A binder for this dehydratase from Pseudomonadota must cover a largely nonpolar patch of helix and loop while accommodating a glutamate in its midst. Shielding nonpolar side chains from water is generally favorable, but burying a charge carries a cost. The binder here is a nanobody (VHH). All structures and binding effects described are computed predictions, not measurements.

Target sequence: MRFTIPPDHPCLPGHFPGHPVVPGVVVLEQVMTAIASADAVPAPWRLPQVKFLAPLLPGQEAEVRIEGAAPRWRFEVRHADAVLARGEIRSAAA

Starting nanobody: DVQLQESGGGLVQAGGSLRLSCAASGSILSSITVGWWRQAPGKEREFVARIFLGIFTHLADSVKGRFTISIDSAENTLALQMNRLKPEDTAVYYCFAKNAREYWGQGTQVTVSS

Structure prediction before any mutation:
Amino acid sequence: MRFTIPPDHPCLPGHFPGHPVVPGVVVLEQVMTAIASADAVPAPWRLPQVKFLAPLLPGQEAEVRIEGAAPRWRFEVRHADAVLARGEIRSAAA
Amino acid sequence: DVQLQESGGGLVQAGGSLRLSCAASGSILSSITVGWWRQAPGKEREFVARIFLGIFTHLADSVKGRFTISIDSAENTLALQMNRLKPEDTAVYYCFAKNAREYWGQGTQVTVSS
């Protein structure tokens, strides 16, 4: 799944003059949306070992890559050839 | 299919409080994101508040410190507590839930008089 966060996104902080970055929680929301398009994702959720390796800027296109199936997925978020975030999502056991 | 029904709207004086509720036909805790948007007459819908994964909250700057969003898992409802209401908060308030698809309620009118 590919996504771009617009500069006027309501979840962006309005307090970074000249240097806004997409908050990690907004990136994770895109990851969870991508998982939910393909799988059941029963609550509660856990996010072990999430690492944010580089910032995502508004307007940059990112790609979410997901491997696995319920109740455990691994993900990477990429811009061009760079990995911006990676980690694991766990759901309730089916 | 998730069906959403808002309640708790009405007329209130400026400085007052209201509590909106949103009942869901499916488990509200199974939705990745749940929240509230509002639409004033002649304006586009405006983000108010959301809960992501049942634990991460975000409120619009215009309501931060005055509104609180919460989930009542026992009642399977999403709530919006609105304190220190202003005439500018007058709008139709819509509940939403998102997984792969977005689901919206019919809306509830909130009118804040001066």

Numbering is sequential along each chain and follows no antibody scheme. Initially, binder Thr33 and Arg50 make polar contacts with target Glu29. Binder Ile32, Phe52, Leu53 and Phe56 cover the surface around target Val25, Met32 and Trp45, while binder Phe47 and His58 meet target Pro10 and Cys11, respectively. Each trial changes the working design, the best nanobody so far, and is judged against it. Only improvements are carried forward.

## Trial 1: position 98

Lys98 to Arg changes a CDR3 residue that grazes target Thr33. The modeled complex suggests that binding is essentially unchanged, and lysine stays. Arg98 forms a salt bridge with target Glu29, which may add little because binder Arg50 already pairs with that charge.

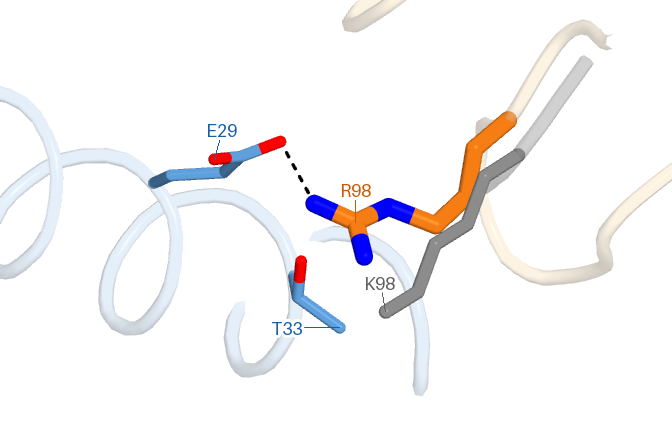
Lys98 to Arg, with the old side chain in gray, the new one in orange, and target Glu29 and Thr33 in blue. Only one of the repeated predictions is pictured each time, with dashes for its possible hydrogen bonds; the discussion ignores those that don't recur across predictions.

## Trial 2: position 31

Ser31 to Phe enlarges a CDR1 residue in faint contact with target Trp45. The change seems to leave predicted affinity intact and is not retained. Phenylalanine also only brushes Trp45, so its ring probably buries little additional surface.

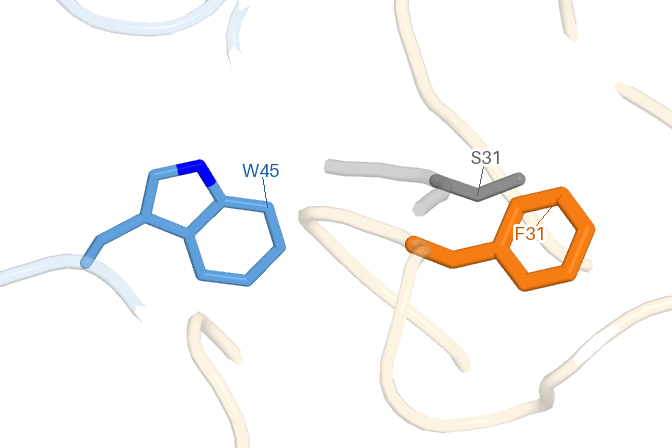
Ser31 to Phe beside target Trp45.

## Trial 3: position 54

Gly54 to Asn adds a side chain at a CDR2 position with no persistent target contact. The variant's predicted affinity comes out ahead, and Asn54 enters the working design. It makes only glancing contact with target Trp45, too little to explain the gain, although replacing a flexible glycine may steady the loop.

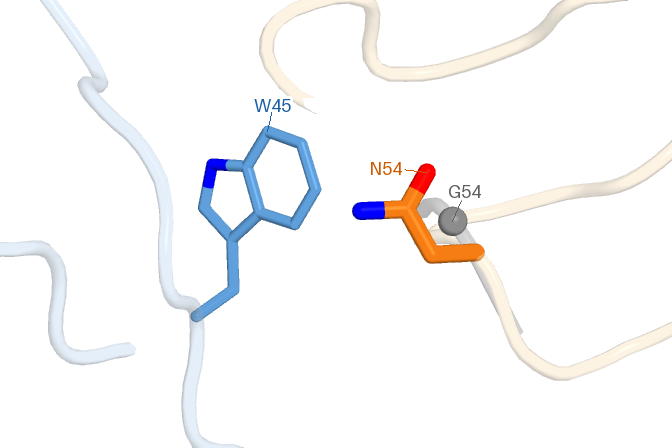
Gly54 to Asn beside target Trp45.

## Trial 4: position 50

Arg50 to Asp reverses the charge of the CDR2 residue that forms a salt bridge with target Glu29. Computed affinity turns out far lower, and arginine stays. No reliable binding arrangement emerges, plausibly because a carboxylate now faces another carboxylate, replacing attraction with repulsion.

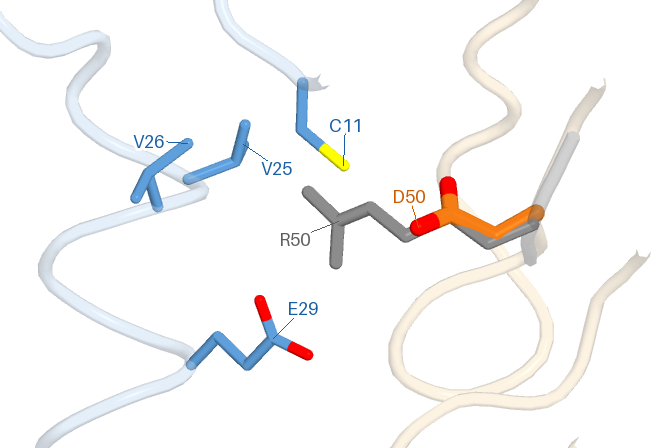
Arg50 to Asp with target Cys11, Val25, Val26 and Glu29.

## Trial 5: positions 33 and 52

Thr33 to Asn is combined with Phe52 to Ala. The threonine hydrogen-bonds to target Glu29, and the phenylalanine lies against target Val25, Leu28, Glu29 and Met32. Modeling suggests that the pair greatly loosens binding, so neither is kept. The variant cannot be placed with confidence. A disturbed hydrogen bond or altered packing could be responsible, but the two effects cannot be separated.

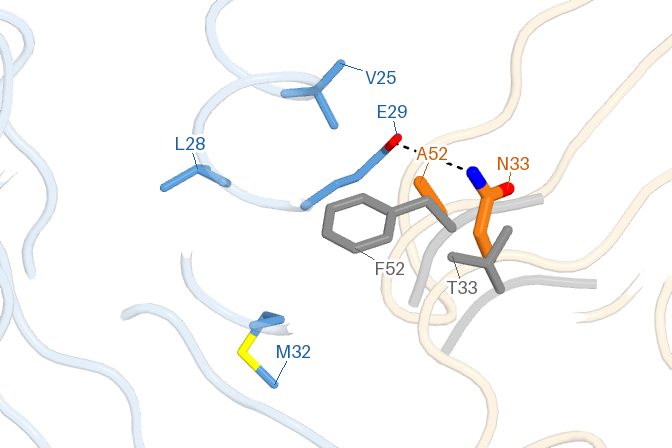
Phe52 to Ala and Thr33 to Asn with target Val25, Leu28, Glu29 and Met32.

## Trial 6: positions 50 and 100

Arg50 to Gly removes the salt-bridge partner of target Glu29, while Ala100 to Arg lengthens a CDR3 residue that skims target Ala36 and Ser37. Together they seem to leave predicted affinity about the same, and the working design stands.

Gly50 has no lasting contact, and Arg100 only skims the same target residues. The nanobody shifts, however, bringing its Ile32, Trp37 and Leu53 against target Glu29, Pro10 and Leu28, respectively. Binder Ile32 leaves target Trp45, and binder Phe52 leaves target Leu28 and Met32. This repacking may offset the missing salt bridge.

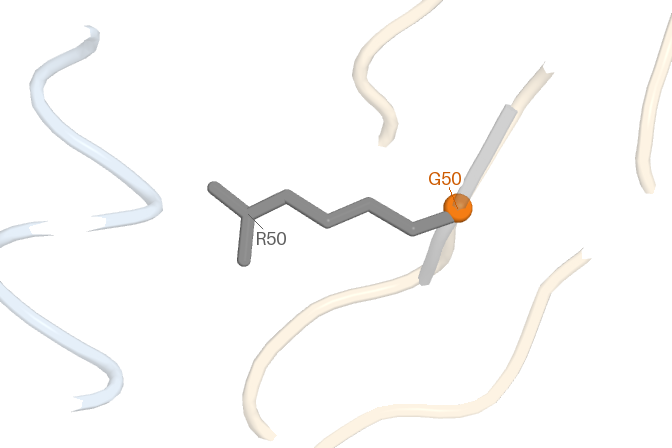
Arg50 to Gly, with the earlier binder superimposed on the new pose.

## Trial 7: position 53

Leu53 to Tyr changes a CDR2 residue nestled against target Met32, Trp45 and Leu47. The variant's predicted affinity comes out far behind, so leucine remains. No dependable complex is obtained. A long, rigid ring bearing a hydroxyl probably fits this nonpolar surface less well than a compact, branched chain.

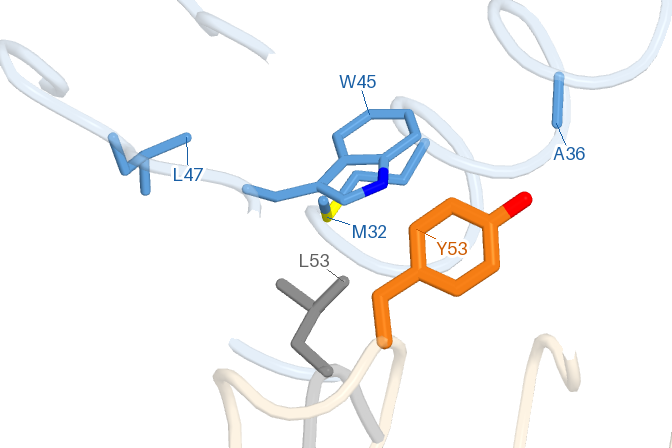
Leu53 to Tyr with target Met32, Ala36, Trp45 and Leu47.

## Trial 8: position 52

Phe52 to Met substitutes a flexible chain for the ring covering target Val25, Leu28, Glu29 and Met32. Computed affinity turns out lower, and the change is dropped. Methionine retains only the Val25 and Glu29 contacts. Binder Ile32 gains target Glu29 and Thr33, but binder Arg50 loses its salt bridge, and binder Leu53 trades target Trp45 and Leu47 for Leu28. The cost may therefore arise partly from disturbed neighbors.

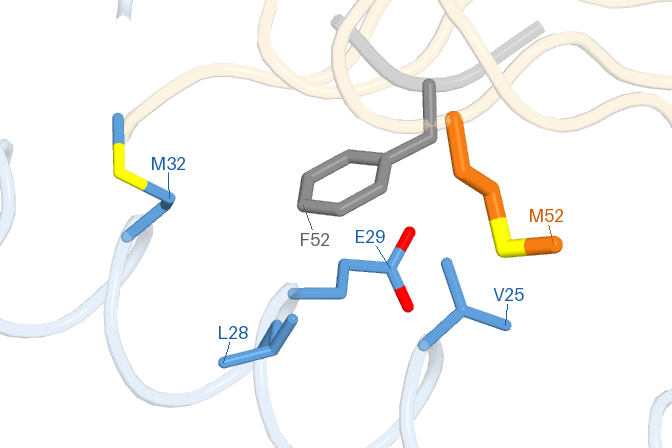
Phe52 to Met with target Val25, Leu28, Glu29 and Met32.

## Trial 9: positions 31 and 99

Ser31 to Tyr and Asn99 to Phe put aromatic rings at positions that lightly touch target Trp45 and Ala36, respectively. Modeling suggests much looser binding, and both are discarded. The variant has no well-defined placement. Since position 31 tolerates phenylalanine, suspicion falls on Phe99 or the tyrosine hydroxyl, though neither is tested alone.

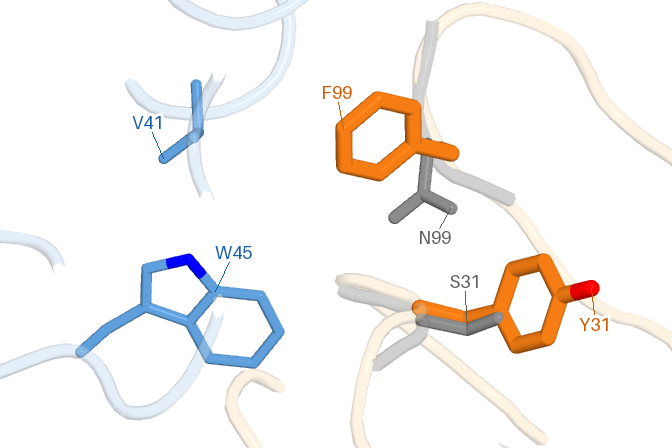
Asn99 to Phe and Ser31 to Tyr with target Val41 and Trp45.

## Trial 10: positions 30 and 52

Ser30 to Asn accompanies Phe52 to Gly. The serine grazes target Ala43 and Trp45, while the ring rests on target Val25, Leu28, Glu29 and Met32. The pair seems to enhance predicted affinity, and both changes join the working design.

Asn30 hydrogen-bonds to the backbone of target Ala43, and Gly52 scarcely reaches target Glu29. Binder Ile32 exchanges target Trp45 for Glu29 and Thr33, binder Arg50 gains target Cys11, and binder Leu53 loses target Leu47. The new hydrogen bond may contribute, and glycine may let CDR2 settle in a way that alanine and methionine do not. Neither change can be credited alone.

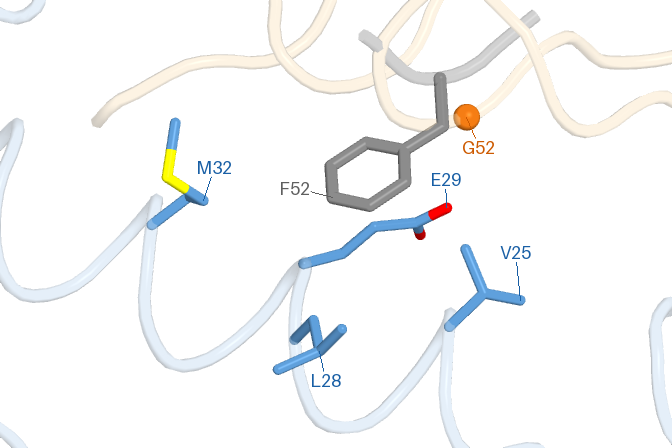
Phe52 to Gly with target Val25, Leu28, Glu29 and Met32.

## Trial 11: positions 29 and 53

Leu29 to Met is paired with Leu53 to Phe. Binder Leu29 brushes target Ala43 and Trp45, whereas Leu53 now sits against target Val25, Glu29 and Trp45. Predicted affinity comes out far behind the working design, which keeps both leucines. No credible binding geometry results. A poorly fitting ring at position 53 would agree with the tyrosine trial, but Met29 may contribute.

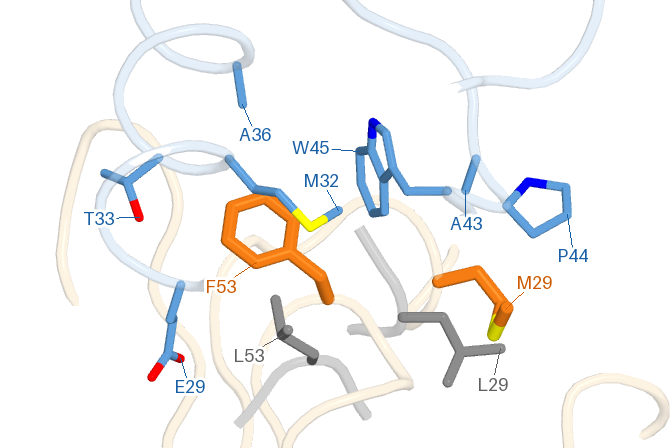
Leu53 to Phe and Leu29 to Met with target residues including Glu29, Met32, Ala43 and Trp45.

## Trial 12: positions 29 and 54

Leu29 to Met now comes with Asn54 to Ile. Both original residues make marginal contact with target Ala43 and Trp45. Computed affinity turns out far lower, and neither change survives. The nanobody's placement is uncertain, and such faint contacts do not explain the loss. Either residue might instead help to shape its loop.

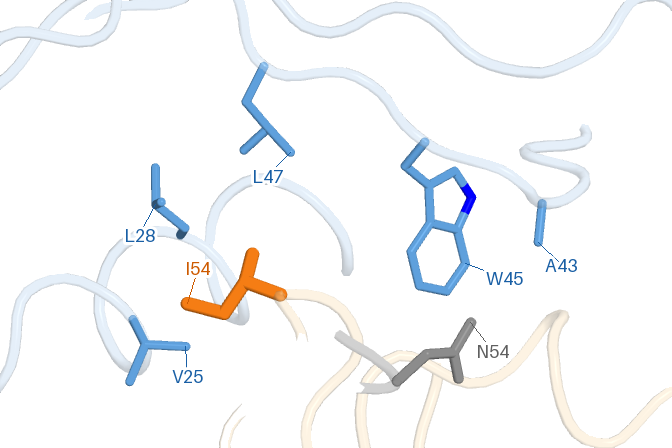
Asn54 to Ile, superimposed on the earlier design's pose, with target Val25, Leu28, Ala43, Trp45 and Leu47.

## Trial 13: positions 33 and 100

Thr33 to Val removes a hydroxyl from the residue that hydrogen-bonds to target Glu29, and Ala100 to Val enlarges one now resting on target Ala36 and Ser37. The modeled complex suggests tighter binding, and both valines are carried forward.

Val33 packs against target Glu29, Val100 keeps the contacts of the alanine, and binder Leu53 gains target Leu28. Valine has nearly the shape of threonine, so better nonpolar packing may outweigh the lost hydrogen bond while binder Arg50 still balances the charge. Each valine's share is unresolved.

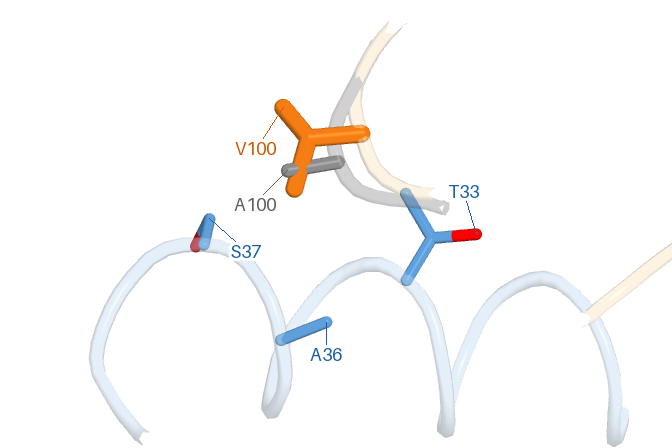
Ala100 to Val with target Thr33, Ala36 and Ser37.

## Trial 14: positions 52 and 53

Gly52 to Ala is combined with Leu53 to Glu. The glycine just reaches target Glu29, while the leucine contacts target Val25, Leu28, Glu29, Met32 and Trp45. The pair seems to diminish predicted affinity sharply and is rejected. No convincing complex emerges. Glu53 would bring negative charge onto a nonpolar patch beside target Glu29, and the added methyl at position 52 may also strain the loop.

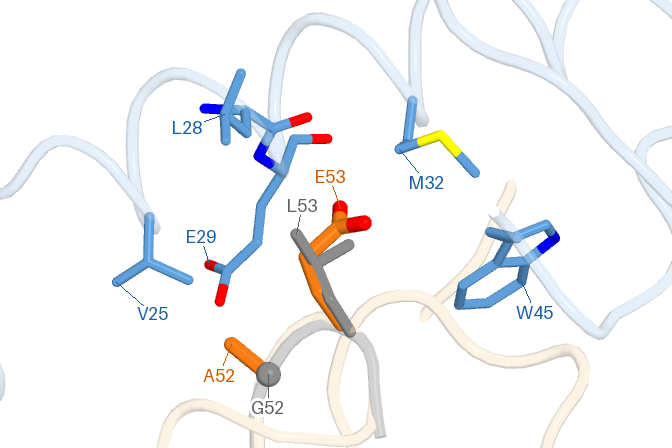
Leu53 to Glu and Gly52 to Ala, superimposed on the earlier design's pose, with target Val25, Leu28, Glu29, Met32 and Trp45.

## Trial 15: positions 31 and 54

Ser31 to Gly and Asn54 to Tyr alter residues that graze target Trp45, with the asparagine also near target Ala43. The variant's predicted affinity comes out far behind, and it is set aside. It cannot be positioned reliably, and the earlier contacts offer little explanation. A more mobile CDR1 or crowding by tyrosine is possible.

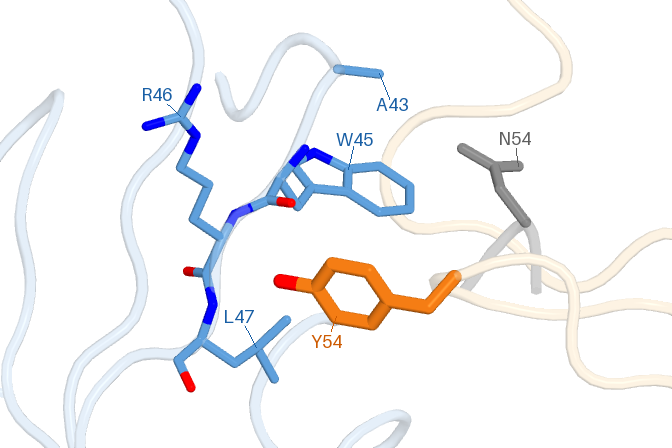
Asn54 to Tyr, superimposed on the earlier design's pose, with target Ala43, Trp45, Arg46 and Leu47.

## Trial 16: positions 29 and 50

Leu29 to Phe accompanies Arg50 to His. The leucine skims target Ala43 and Trp45, while the arginine lies against target Cys11 and pairs with target Glu29. Computed affinity turns out much lower, so neither is adopted. Phe29 remains peripheral, and His50 keeps the Cys11 contact without the salt bridge. Histidine is shorter and mostly neutral, and with no compensating shift like that in trial 6, the missing ion pair is a likely cause.

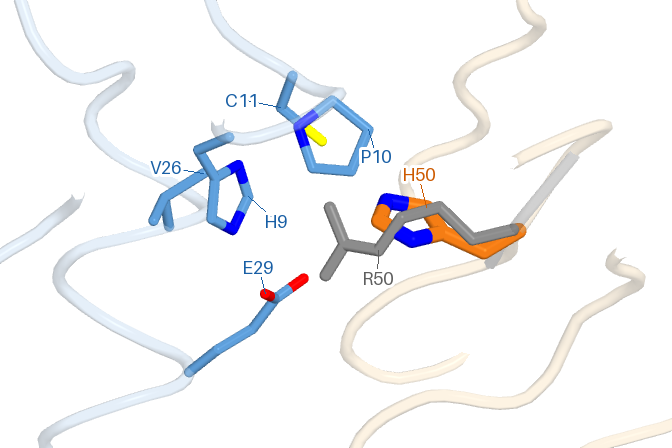
Arg50 to His with target His9, Pro10, Cys11, Val26 and Glu29.

## Trial 17: positions 29 and 52

Leu29 to Glu changes a residue at the fringe of target Ala43 and Trp45, and Gly52 to Pro one that hardly meets target Glu29. The modeled complex suggests far looser binding, and the working design stands. The new glutamate stays at the fringe. Pro52 contacts target Val25 and Glu29, but binder Leu53 loses target Glu29 and Trp45. Proline's constrained backbone may displace its neighbor, although the added charge could also matter.

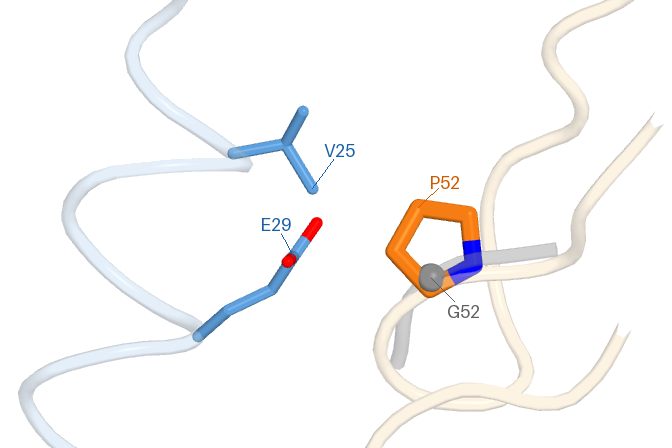
Gly52 to Pro with target Val25 and Glu29.

## Trial 18: positions 29 and 56

Leu29 to Ile is paired with Phe56 to Val. The leucine lightly touches target Ala43 and Trp45, and the ring covers target Val25. The pair seems to diminish predicted affinity greatly and is not kept. No trustworthy arrangement is found. Valine may be too short to replace the ring, but every variant changing binder Leu29 fares badly, so that change cannot be excused.

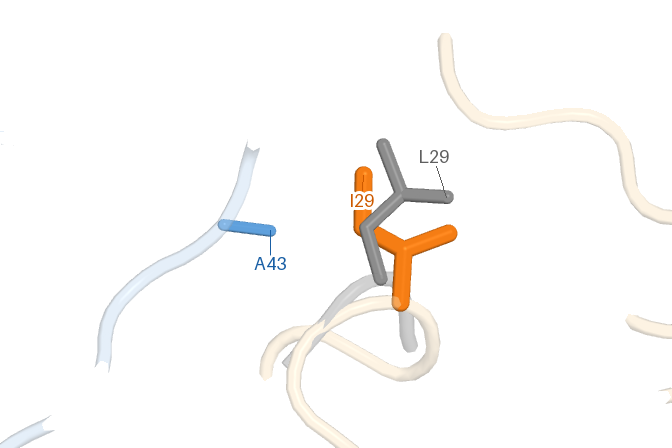
Leu29 to Ile, superimposed on the earlier design's pose, with target Ala43.

## Trial 19: positions 50 and 99

Arg50 to Lys comes with Asn99 to Tyr. The arginine contacts target Cys11 and Glu29, while the asparagine brushes target Thr33. Predicted affinity comes out behind, and both changes are dropped. Lys50 preserves the packing and the salt bridge, and Tyr99 still only brushes Thr33, so the contacts do not explain the decline. Lysine's different hydrogen-bonding geometry or the bulk at position 99 could be responsible.

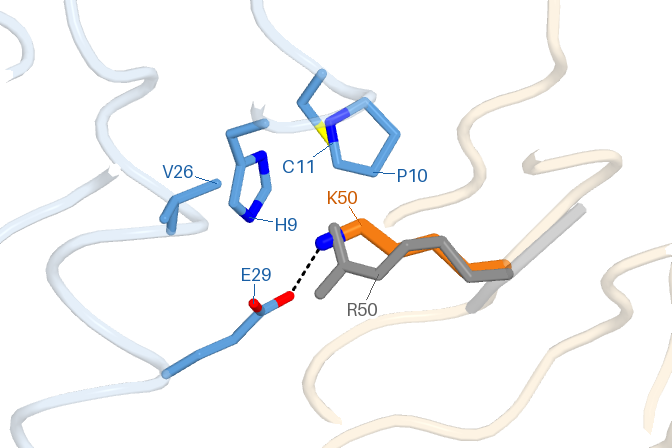
Arg50 to Lys with target His9, Pro10, Cys11, Val26 and Glu29.

## The resulting interface

The best design overall is that of trial 13, which carries Ser30 to Asn, Thr33 to Val, Phe52 to Gly, Gly54 to Asn and Ala100 to Val. It is predicted to bind far better than the starting nanobody, and its interface is modeled with confidence.

Final nanobody: DVQLQESGGGLVQAGGSLRLSCAASGSILNSIVVGWWRQAPGKEREFVARIGLNIFTHLADSVKGRFTISIDSAENTLALQMNRLKPEDTAVYYCFAKNVREYWGQGTQVTVSS

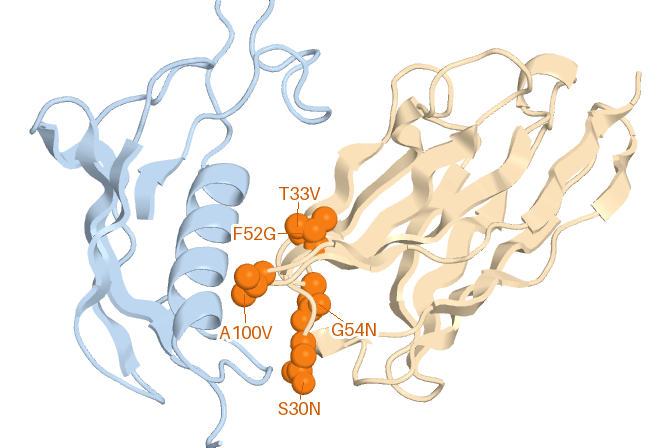
The final complex, with the target in pale blue, the binder in pale orange, and side chains that differ from the start as orange spheres.

The predictions favor compact nonpolar packing around target Glu29, with a positive partner for its charge. Binder Leu53 is central, contacting target Val25, Leu28, Glu29, Met32 and Trp45, while Arg50 supplies the salt bridge. Binder Ile32, Val33 and Val100 line the target helix from Glu29 to Ser37. The rings of binder Phe47, His58 and Phe56 cover target Pro10, Cys11 and Val25, respectively, and the amide of binder Asn30 reaches the backbone of target Ala43. Asn54, and Gly52 in company with Asn30, are favored despite little contact, perhaps through loop shape.

The predictions argue most directly against aspartate at binder position 50 and tyrosine at 53. Paired changes add less certain warnings against phenylalanine or glutamate at 53, bulky residues at 54 and 99, and replacing Leu29, Gly52 or Phe56. In these models, the target prefers branched aliphatic side chains along its helix, an arginine beside its glutamate, and modestly sized polar residues at the rim.